The target is a reverse transcriptase RNase H-like domain-containing protein from Phytophthora, possibly just one domain of it.

Target sequence: LAYPDYGLPFKLTTDASKTGLGAVLSQDQGKGDQPIAYASKVNNPTVAKYSISELECLAVVWAVRLFRPHLYGRKFTIVTDHVALKWLMTTKEPAGRLHRWALTLQEFDFEVVYRPGRENQVADALSR

Starting minibinder sequence: NLLKEFLELMKEIIEAVEEAPPEVRKNFTKEELYALLMEGLDTLKNGDKKDVEDFFEIMREPLRYLRRHRKNQ

Folding the sequences together gives this model.
């Protein structure tokens, strides 16, 4: 694991499953993307019943809040292998039920990028 | 029935992207539109009713956004 360099941008990769949430905080410090921290959380039975879209949103909200000391006040990138999540999180205008998840992140400055699932394997594993 | 609804919604999104201003269209690449199509087909095949309903709602958000930002409204 690398120590964080607060002069360089952070990347947050998330994934979710019915059983859990996963996240990798990383940063390219000159030699390609390097992990800073890993996180996982087991879903309780109520959360496990959420739809896949709800779980993916929850993973982002949970991970951003968990890594708030690294991310607040800085622009960062969220990486997902669910393109629908990118669309939901980057739409600046209202108004669906799932949009309410994105509102909880209003104080943060981020962009969302889509990456195929092969490139999200660590976050996917941590969500299981 | 749900497949037909999904494919019609996909068509609407693709058309809206093609008619969007360049600065809006940049956010909806061909790779991402293809990924959305495949994610939706997987959801219809493997998802439960709530998975499908929530996925459709997510698709409708960008469609509303794209239509509000068309130059020829």
């Amino acid at each position: 694991l690398a120590y964080p360099d607060y002069g360089l941008p952070f990347k947050l990769t998330t994934d979710a499953s019915k059983t859990g949430l996963g996240a990798v905080l990383s940063q390219d410090q000159g030699k390609g993307d390097q992990p800073i921290a890993y996180a996982s959380k087991v879903n309780n039975p109520t959360v496990a019943k959420y739809s896949i879209s709800e779980l993916e949103c929850l993973a982002v909200v949970w991970a951003v809040r968990l890594f708030r000391p690294h991310l607040y006040g800085r622009k960062f990138t969220i990486v997902t292998d669910h393109v629908a999540l990118k669309w939901l999180m980057t739409t600046k205008e209202p108004a669906g039920r799932l949009h309410r998840w994105a509102l909880t992140l209003q104080e943060f400055d981020f962009e969302v990028v889509y990456r195929p699932g092969r490139e999200n394997q660590v976050a996917d594993a941590l969500s299981r | 029935n749900l497949l037909k609804e999904f494919l019609e919604l996909m068509k609407e999104i693709i058309e809206a992207v093609e008619e969007a201003p360049p600065e809006v269209r940049k956010n909806f690449t061909k790779e991402e539109l293809y990924a959305l199509l495949m994610e939706g087909l997987d959801t219809l095949k493997n998802g439960d009713k709530k998975d499908v309903e929530d996925f459709f709602e997510i698709m409708r958000e960008p469609l509303r956004y794209l239509r509000r930002h068309r130059k020829n409204q």

All structures and effects described here were computed by comparing predicted complexes, and none was measured.

## Mutant 1: L33Q

Binder L33, in helix 3, lay against target W87. With glutamine in its place, predicted affinity rose, and the mutant became the running best. Q33 still touched W87, while its neighbour E32 gained packing and a hydrogen bond with that tryptophan and left target Y114. Binder E57 also formed a salt bridge with target R97. The gain may have come from these adjustments more than from the glutamine's own contact.

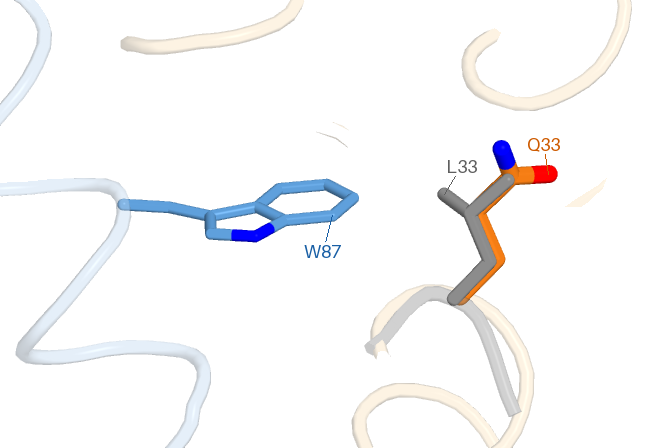
L33Q beside target W87, with the old side chain in gray, the new one in orange and the target residue in blue. Only one of the repeated predictions is pictured each time, with dashes for its possible hydrogen bonds; the description keeps to bonds found in a majority of the models.

## Mutant 2: E61Q

In the running best, E61 of binder helix 4 touched target L88, A95 and H99. Replacing it with uncharged glutamine left predicted affinity about level, and the edit was not kept. Q61 stayed against L88 and hydrogen-bonded to the backbone of A95, although the salt bridge from binder E57 to target R97 disappeared. A negative charge seemed unnecessary at position 61.

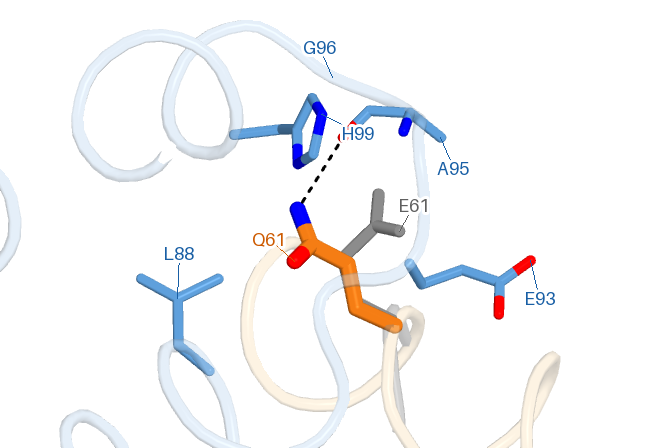
E61Q with target L88, E93, A95, G96 and H99.

## Mutant 3: E39D

This edit shortened binder E39, a helix 3 residue that hydrogen-bonded to target H82 and to the backbone of V83 and A84. Predicted affinity hardly moved, so glutamate stayed. D39 only grazed target D81, H82 and V83, and binder E32 regained Y114. Losing the hydrogen bonds cost surprisingly little, perhaps because such bonds largely replace ones that both partners would otherwise make with water.

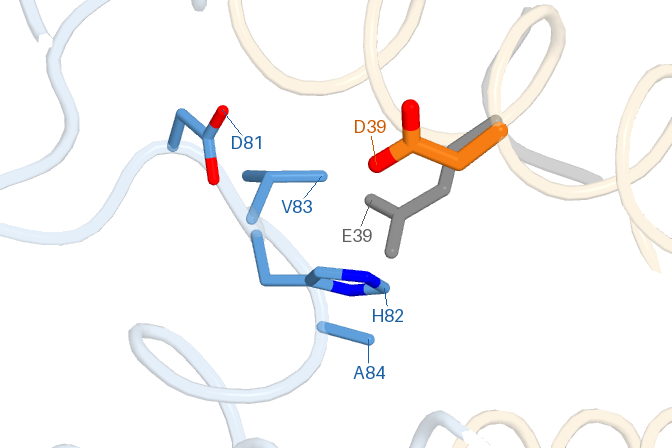
E39D with target D81, H82, V83 and A84.

## Mutant 4: L36F and E57M

Binder L36, in helix 3, rested on target V83, A84 and W87. Binder E57, in helix 4, made a salt bridge and a backbone hydrogen bond with target R97. Changing them to phenylalanine and methionine raised predicted affinity, and both edits entered the running best.

F36 met the same residues as the leucine, while M57 gave up the bonds to R97 and settled against target L98. An aromatic ring may cover the nonpolar patch around W87 more fully, and methionine is a reasonable partner for leucine, but this mutant alone could not divide the credit.

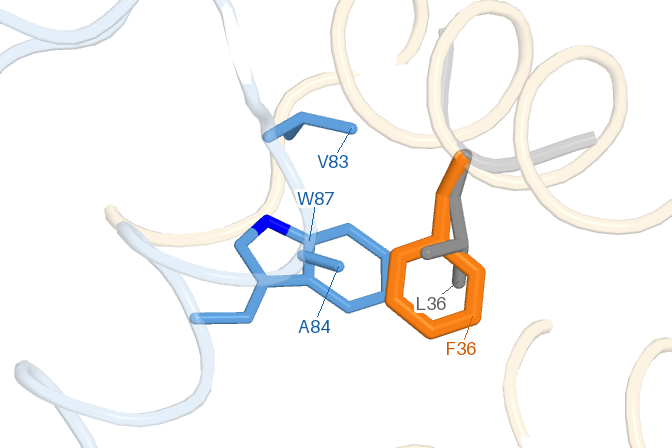
L36F with target V83, A84 and W87.

## Mutant 5: E61I

Binder E61 now touched target L88 and P94 and hydrogen-bonded to the backbone of A95. Isoleucine there made no appreciable difference to predicted affinity and was set aside. I61 lay against target E93 and A95, and binder R64 picked up a hydrogen bond to the P94 backbone. This target loop appeared to accept a nonpolar neighbour as readily as a polar one.

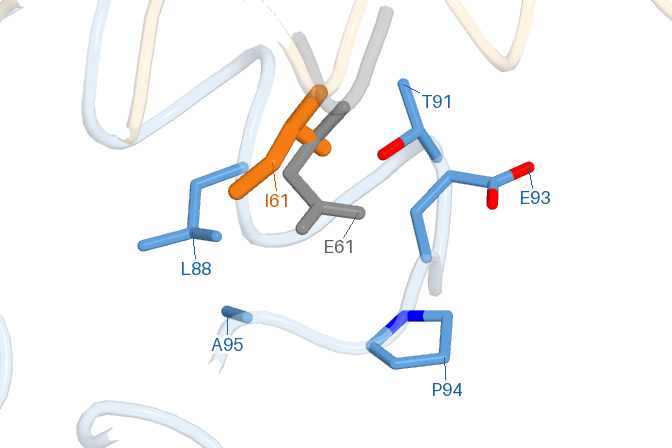
E61I with target L88, T91, E93, P94 and A95.

## Mutant 6: N1S

N1, in the loop at the start of the binder, had no lasting contact with the target. Predicted affinity was essentially unchanged with serine, and the running best stood. S1 made no steady contact either, as might be expected of a swap between small polar residues away from the interface.

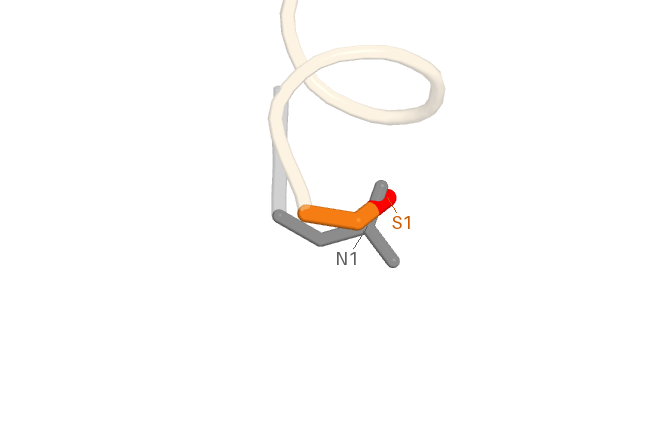
N1S, with no target residue near enough to be drawn.

## Mutant 7: I58F

Binder I58, in helix 4, sat among target A84, L88 and L98. Enlarging it to phenylalanine held predicted affinity steady, and the edit was dropped. F58 kept those partners and also reached target S53, C57 and L85, while binder K50 lost its contact with target S51. The hydrophobic site evidently had room for a ring, but the wider contact brought no net benefit.

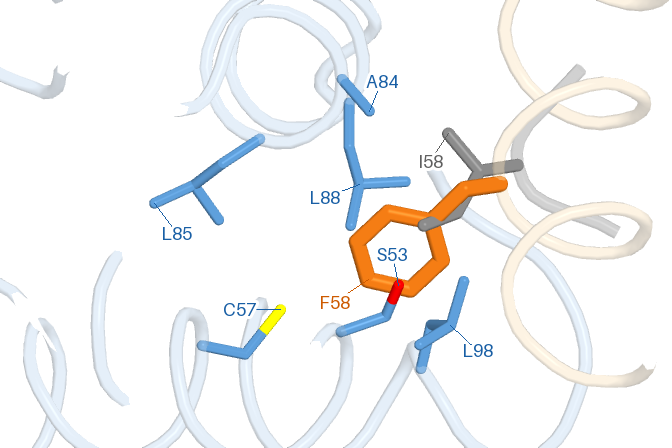
I58F with target S53, C57, A84, L85, L88 and L98.

## Mutant 8: R68Y

Binder R68, in helix 4, formed a salt bridge with target E93. The tyrosine mutant had about the same predicted affinity and was not carried forward. Y68 found no stable partner on the target, and no other contact appeared in compensation. The salt bridge probably contributed little, as is common for charged pairs exposed to water.

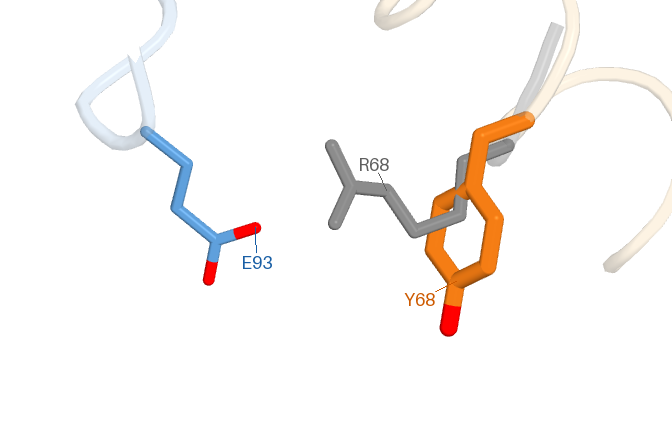
R68Y beside target E93.

## Mutant 9: I58L

Leucine replaced binder I58 in its site against target A84, L88 and L98. Predicted affinity neither rose nor fell noticeably, so isoleucine remained. L58 touched the same residues. Taken with I58F, this suggested that the site accepted hydrophobic side chains without being particular about their shape.

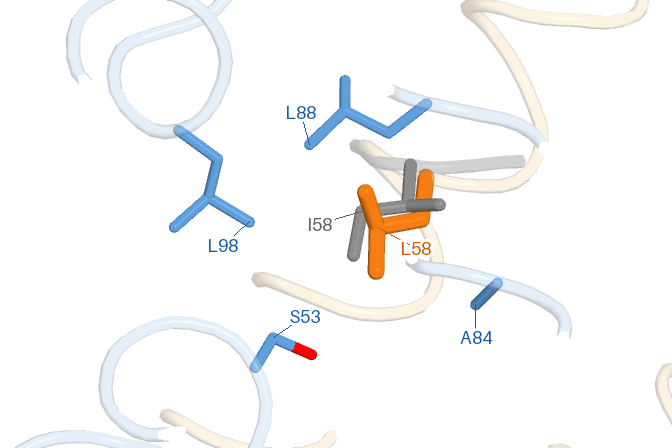
I58L with target S53, A84, L88 and L98.

## Mutant 10: F36I

Binder F36, which covered target V83, A84 and W87, was changed to isoleucine. Predicted affinity fell, and the running best kept phenylalanine. I36 reached the same partners, and binder M59 came into contact with W87, but binder A35 lost V83. The smaller, beta-branched side chain probably filled the space less well. Because this was a single edit, it gave direct evidence for the value of the phenylalanine.

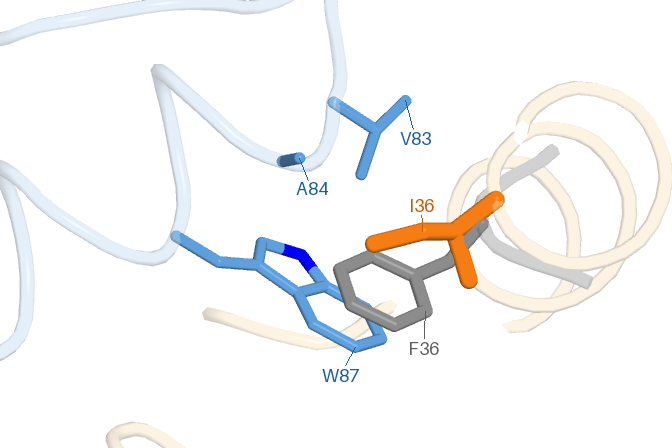
F36I with target V83, A84 and W87.

## Mutant 11: F28I and E61M

Binder F28, in the loop before helix 3, leaned on target W87, and binder E61 touched target L88, P94 and the A95 backbone. They became isoleucine and methionine. Predicted affinity fell sharply, and the pair was discarded.

The binder could not be placed reliably on the target, so there were no new contacts to interpret. Since position 61 had tolerated glutamine and isoleucine, loss of the aromatic ring beside W87 was the likelier cause, though neither edit was tested alone.

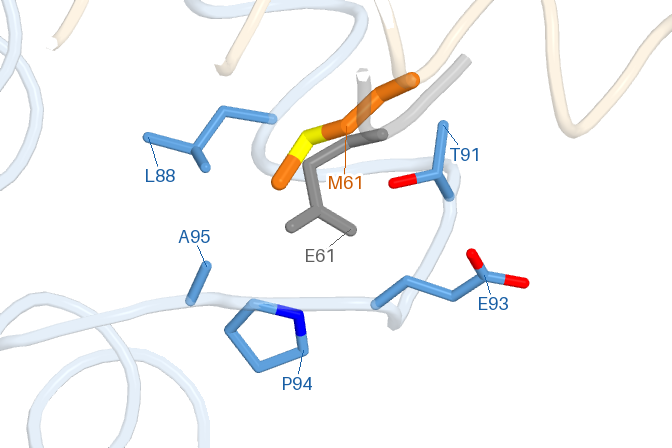
E61M with target L88, T91, E93, P94 and A95.

## Mutant 12: F36M and E39T

Both edits lay in binder helix 3, where F36 covered target V83, A84 and W87, and E39 hydrogen-bonded to target H82 and the backbone of V83 and A84. A large fall in predicted affinity followed, and neither edit was retained.

The binder was modelled in a different pose, with M36 against target P69 and T39 hydrogen-bonded to the target's R68. Removing the ring and the acid together may have left too little to hold helix 3 at its original site. The share of each edit was unresolved.

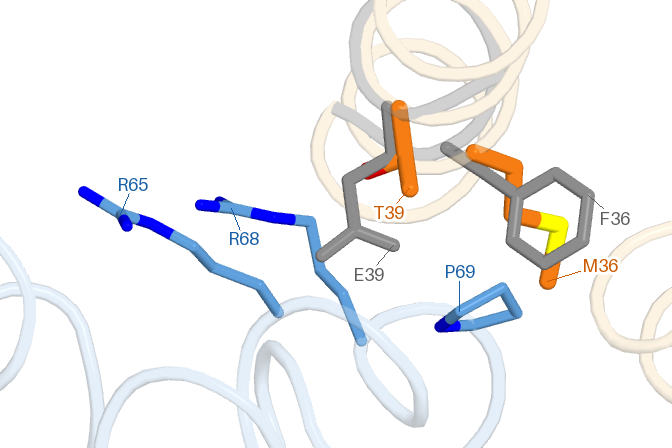
E39T and F36M with target R65, R68 and P69, the old binder being laid onto the new pose.

## Mutant 13: E39R

Arginine reversed the charge of binder E39, the partner of target H82 and the V83 and A84 backbone. Predicted affinity fell steeply, so glutamate was kept. R39 still lay against H82, but hydrogen-bonded to the backbone of target D81 instead, and binder F55 lost target A84.

E39D had shed the original hydrogen bonds and the F55 contact without penalty, so those losses were an insufficient explanation. More likely, a bulky positive side chain suited this spot poorly. Backbone NH groups at the start of a helix, where target V83 and A84 lie, generally favor a negative neighbour.

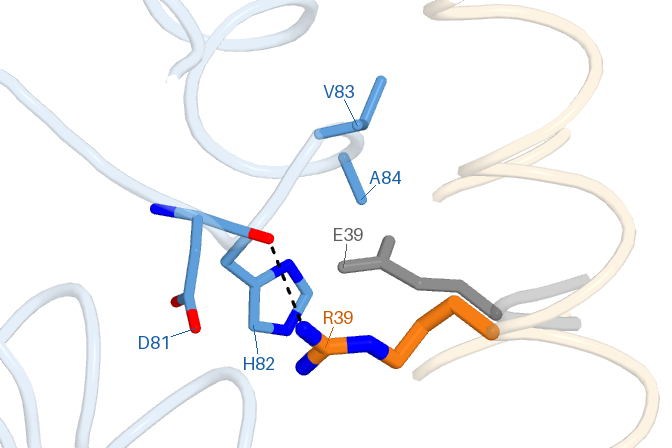
E39R with target D81, H82, V83 and A84.

## Mutant 14: F36V and E61W

Valine replaced binder F36 on target V83, A84 and W87, while tryptophan replaced binder E61 beside target L88, P94 and A95. Together they lowered predicted affinity, and the running best was unaltered.

V36 kept the same partners, and W61 spread along target E93, P94 and A95, hydrogen-bonding to the P94 backbone. As with F36I, binder A35 lost target V83 and binder M59 met target W87. That resemblance pointed to the smaller residue at 36, although a contribution from W61 could not be excluded.

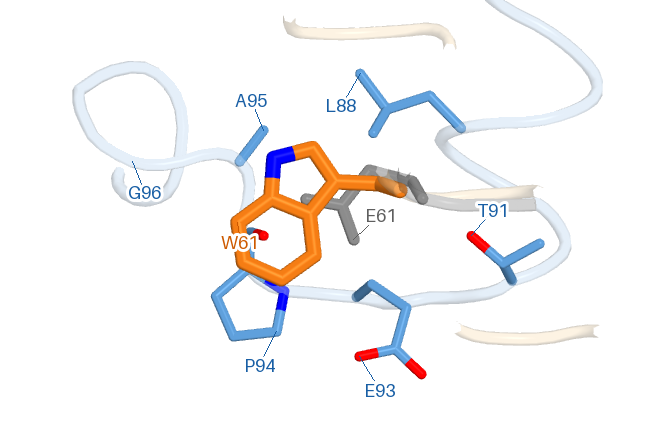
E61W with target L88, T91, E93, P94, A95 and G96.

## Mutant 15: P62V

Binder P62 sat within helix 4 and touched target W87. On changing it to valine, predicted affinity rose, and this mutant took over as the running best. V62 remained against W87, and binder F28 gained contact with target T90. Proline cannot donate a backbone hydrogen bond, so valine may have made the helix more regular while still offering the tryptophan a nonpolar surface.

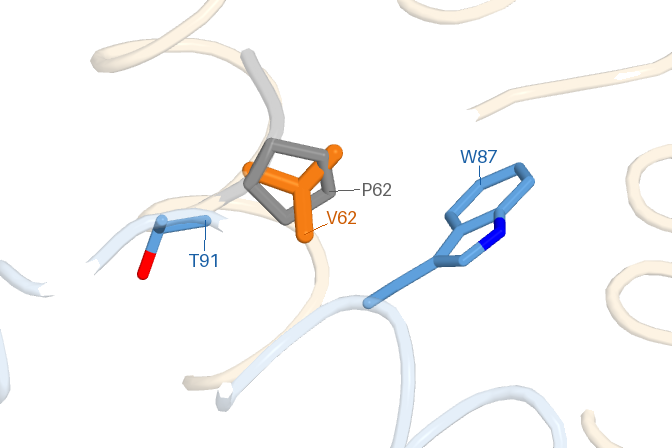
P62V with target W87 and T91.

## Mutant 16: F55Y and I58Y

In binder helix 4, F55 touched target A84, and I58 touched target A84, L88 and L98. With tyrosine at both positions, predicted affinity fell a long way, and both edits were left behind.

Y55 stayed on A84, but Y58 lost A84 and L98 and lay against target S53, L88 and A95. Binder I13 also lost target W87. Phenylalanine had been tolerated at 58, so the added hydroxyl groups were the more plausible problem, being costly to bury in a nonpolar site. Either tyrosine, or both, could have been responsible.

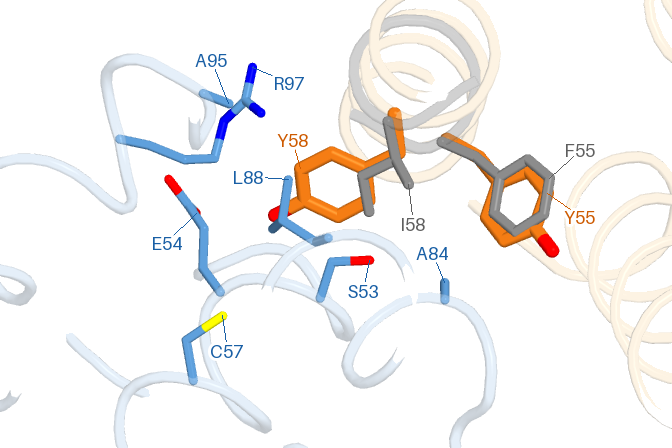
I58Y and F55Y with target S53, E54, C57, A84, L88, A95 and R97.

## Mutant 17: E32Y

Binder E32, in helix 3, formed a salt bridge with target K86, hydrogen-bonded to W87 and lay against V83 and Y114. Tyrosine brought a severe fall in predicted affinity and was not adopted. The prediction gave no trustworthy arrangement of the complex. Tyrosine could not have supplied the charge that paired with K86, and its ring may have been too large for the site, but those effects could not be separated.

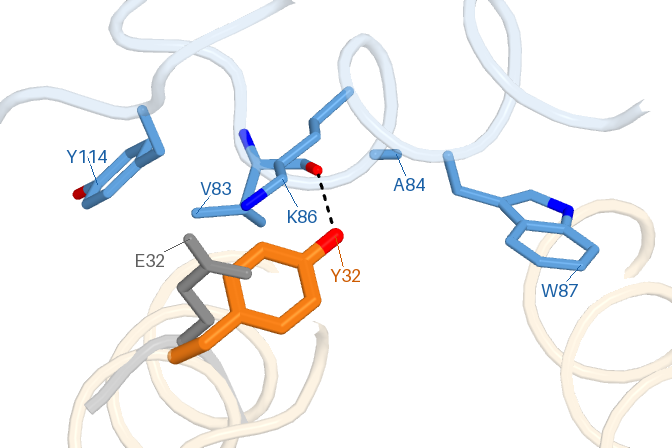
E32Y with target V83, A84, K86, W87 and Y114.

## Mutant 18: E31Q

Binder E31, also in helix 3, only brushed target Y114 and P116. Predicted affinity stayed much the same with glutamine, and the edit was not taken up. Q31 made equally faint contact with those residues. Charge seemed to matter little at this peripheral position.

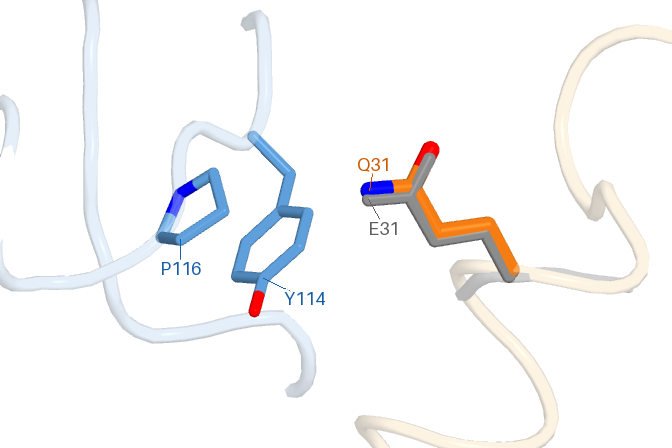
E31Q with target Y114 and P116.

## Mutant 19: M57E

This edit returned binder M57, which rested on target L98, to the starting glutamate. There was no clear change in predicted affinity, and methionine stayed in the running best. E57 also lay against L98, without recovering its salt bridge to target R97, and binder F28 lost target T90. The neutral reversion suggested that L36F had supplied most of the gain in mutant 4, although it was tested with V62 already present.

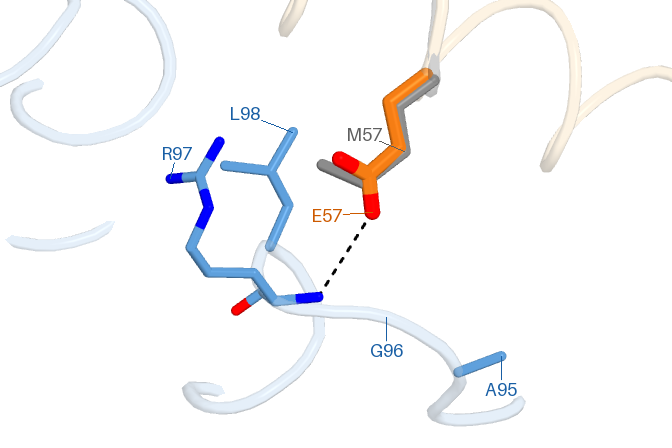
M57E with target A95, G96, R97 and L98.

## The final design

The best design overall was mutant 15, carrying L33Q, L36F, E57M and P62V. Its predicted affinity was far above that of the starting binder, and its interface was modelled with confidence.

Final sequence: NLLKEFLELMKEIIEAVEEAPPEVRKNFTKEEQYAFLMEGLDTLKNGDKKDVEDFFMIMREVLRYLRRHRKNQ

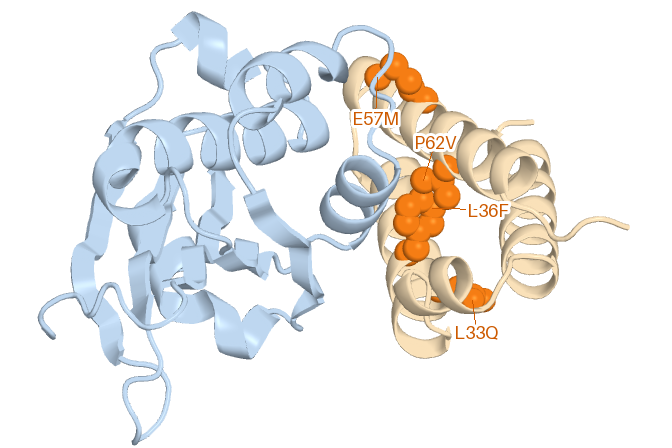
The whole final complex, with the target in pale blue, the binder in pale orange and the side chains that differ from the start as orange spheres.

## What the predictions favor

The predictions favored close packing around target W87 and its helix neighbours V83 and A84. Binder I13, F28, E32, Q33, F36 and V62 all touched that tryptophan, and every retained mutant included an edit in contact with it. Position 36 did best with phenylalanine, glutamine was preferred to leucine at 33, and valine to proline at 62. The aromatic F28 looked worth preserving, though the evidence came from a double mutant.

Beside this patch, the predictions favored glutamate at binder position 32, paired with target K86, and an acid of either length at 39, near target H82. Position 58 was suited by isoleucine, leucine or phenylalanine against target A84, L88 and L98. Binder K50, D51 and D54 made polar contacts with target S51, I52, E54 and R97, but were never varied. Binder positions 1, 31, 57, 61 and 68 tolerated the single edits tried.

The changes to avoid, on these predictions, were smaller beta-branched residues at binder position 36, arginine at 39, tyrosine at 32 and tyrosines at 55 and 58 together, along with the pairs F28I with E61M and F36M with E39T.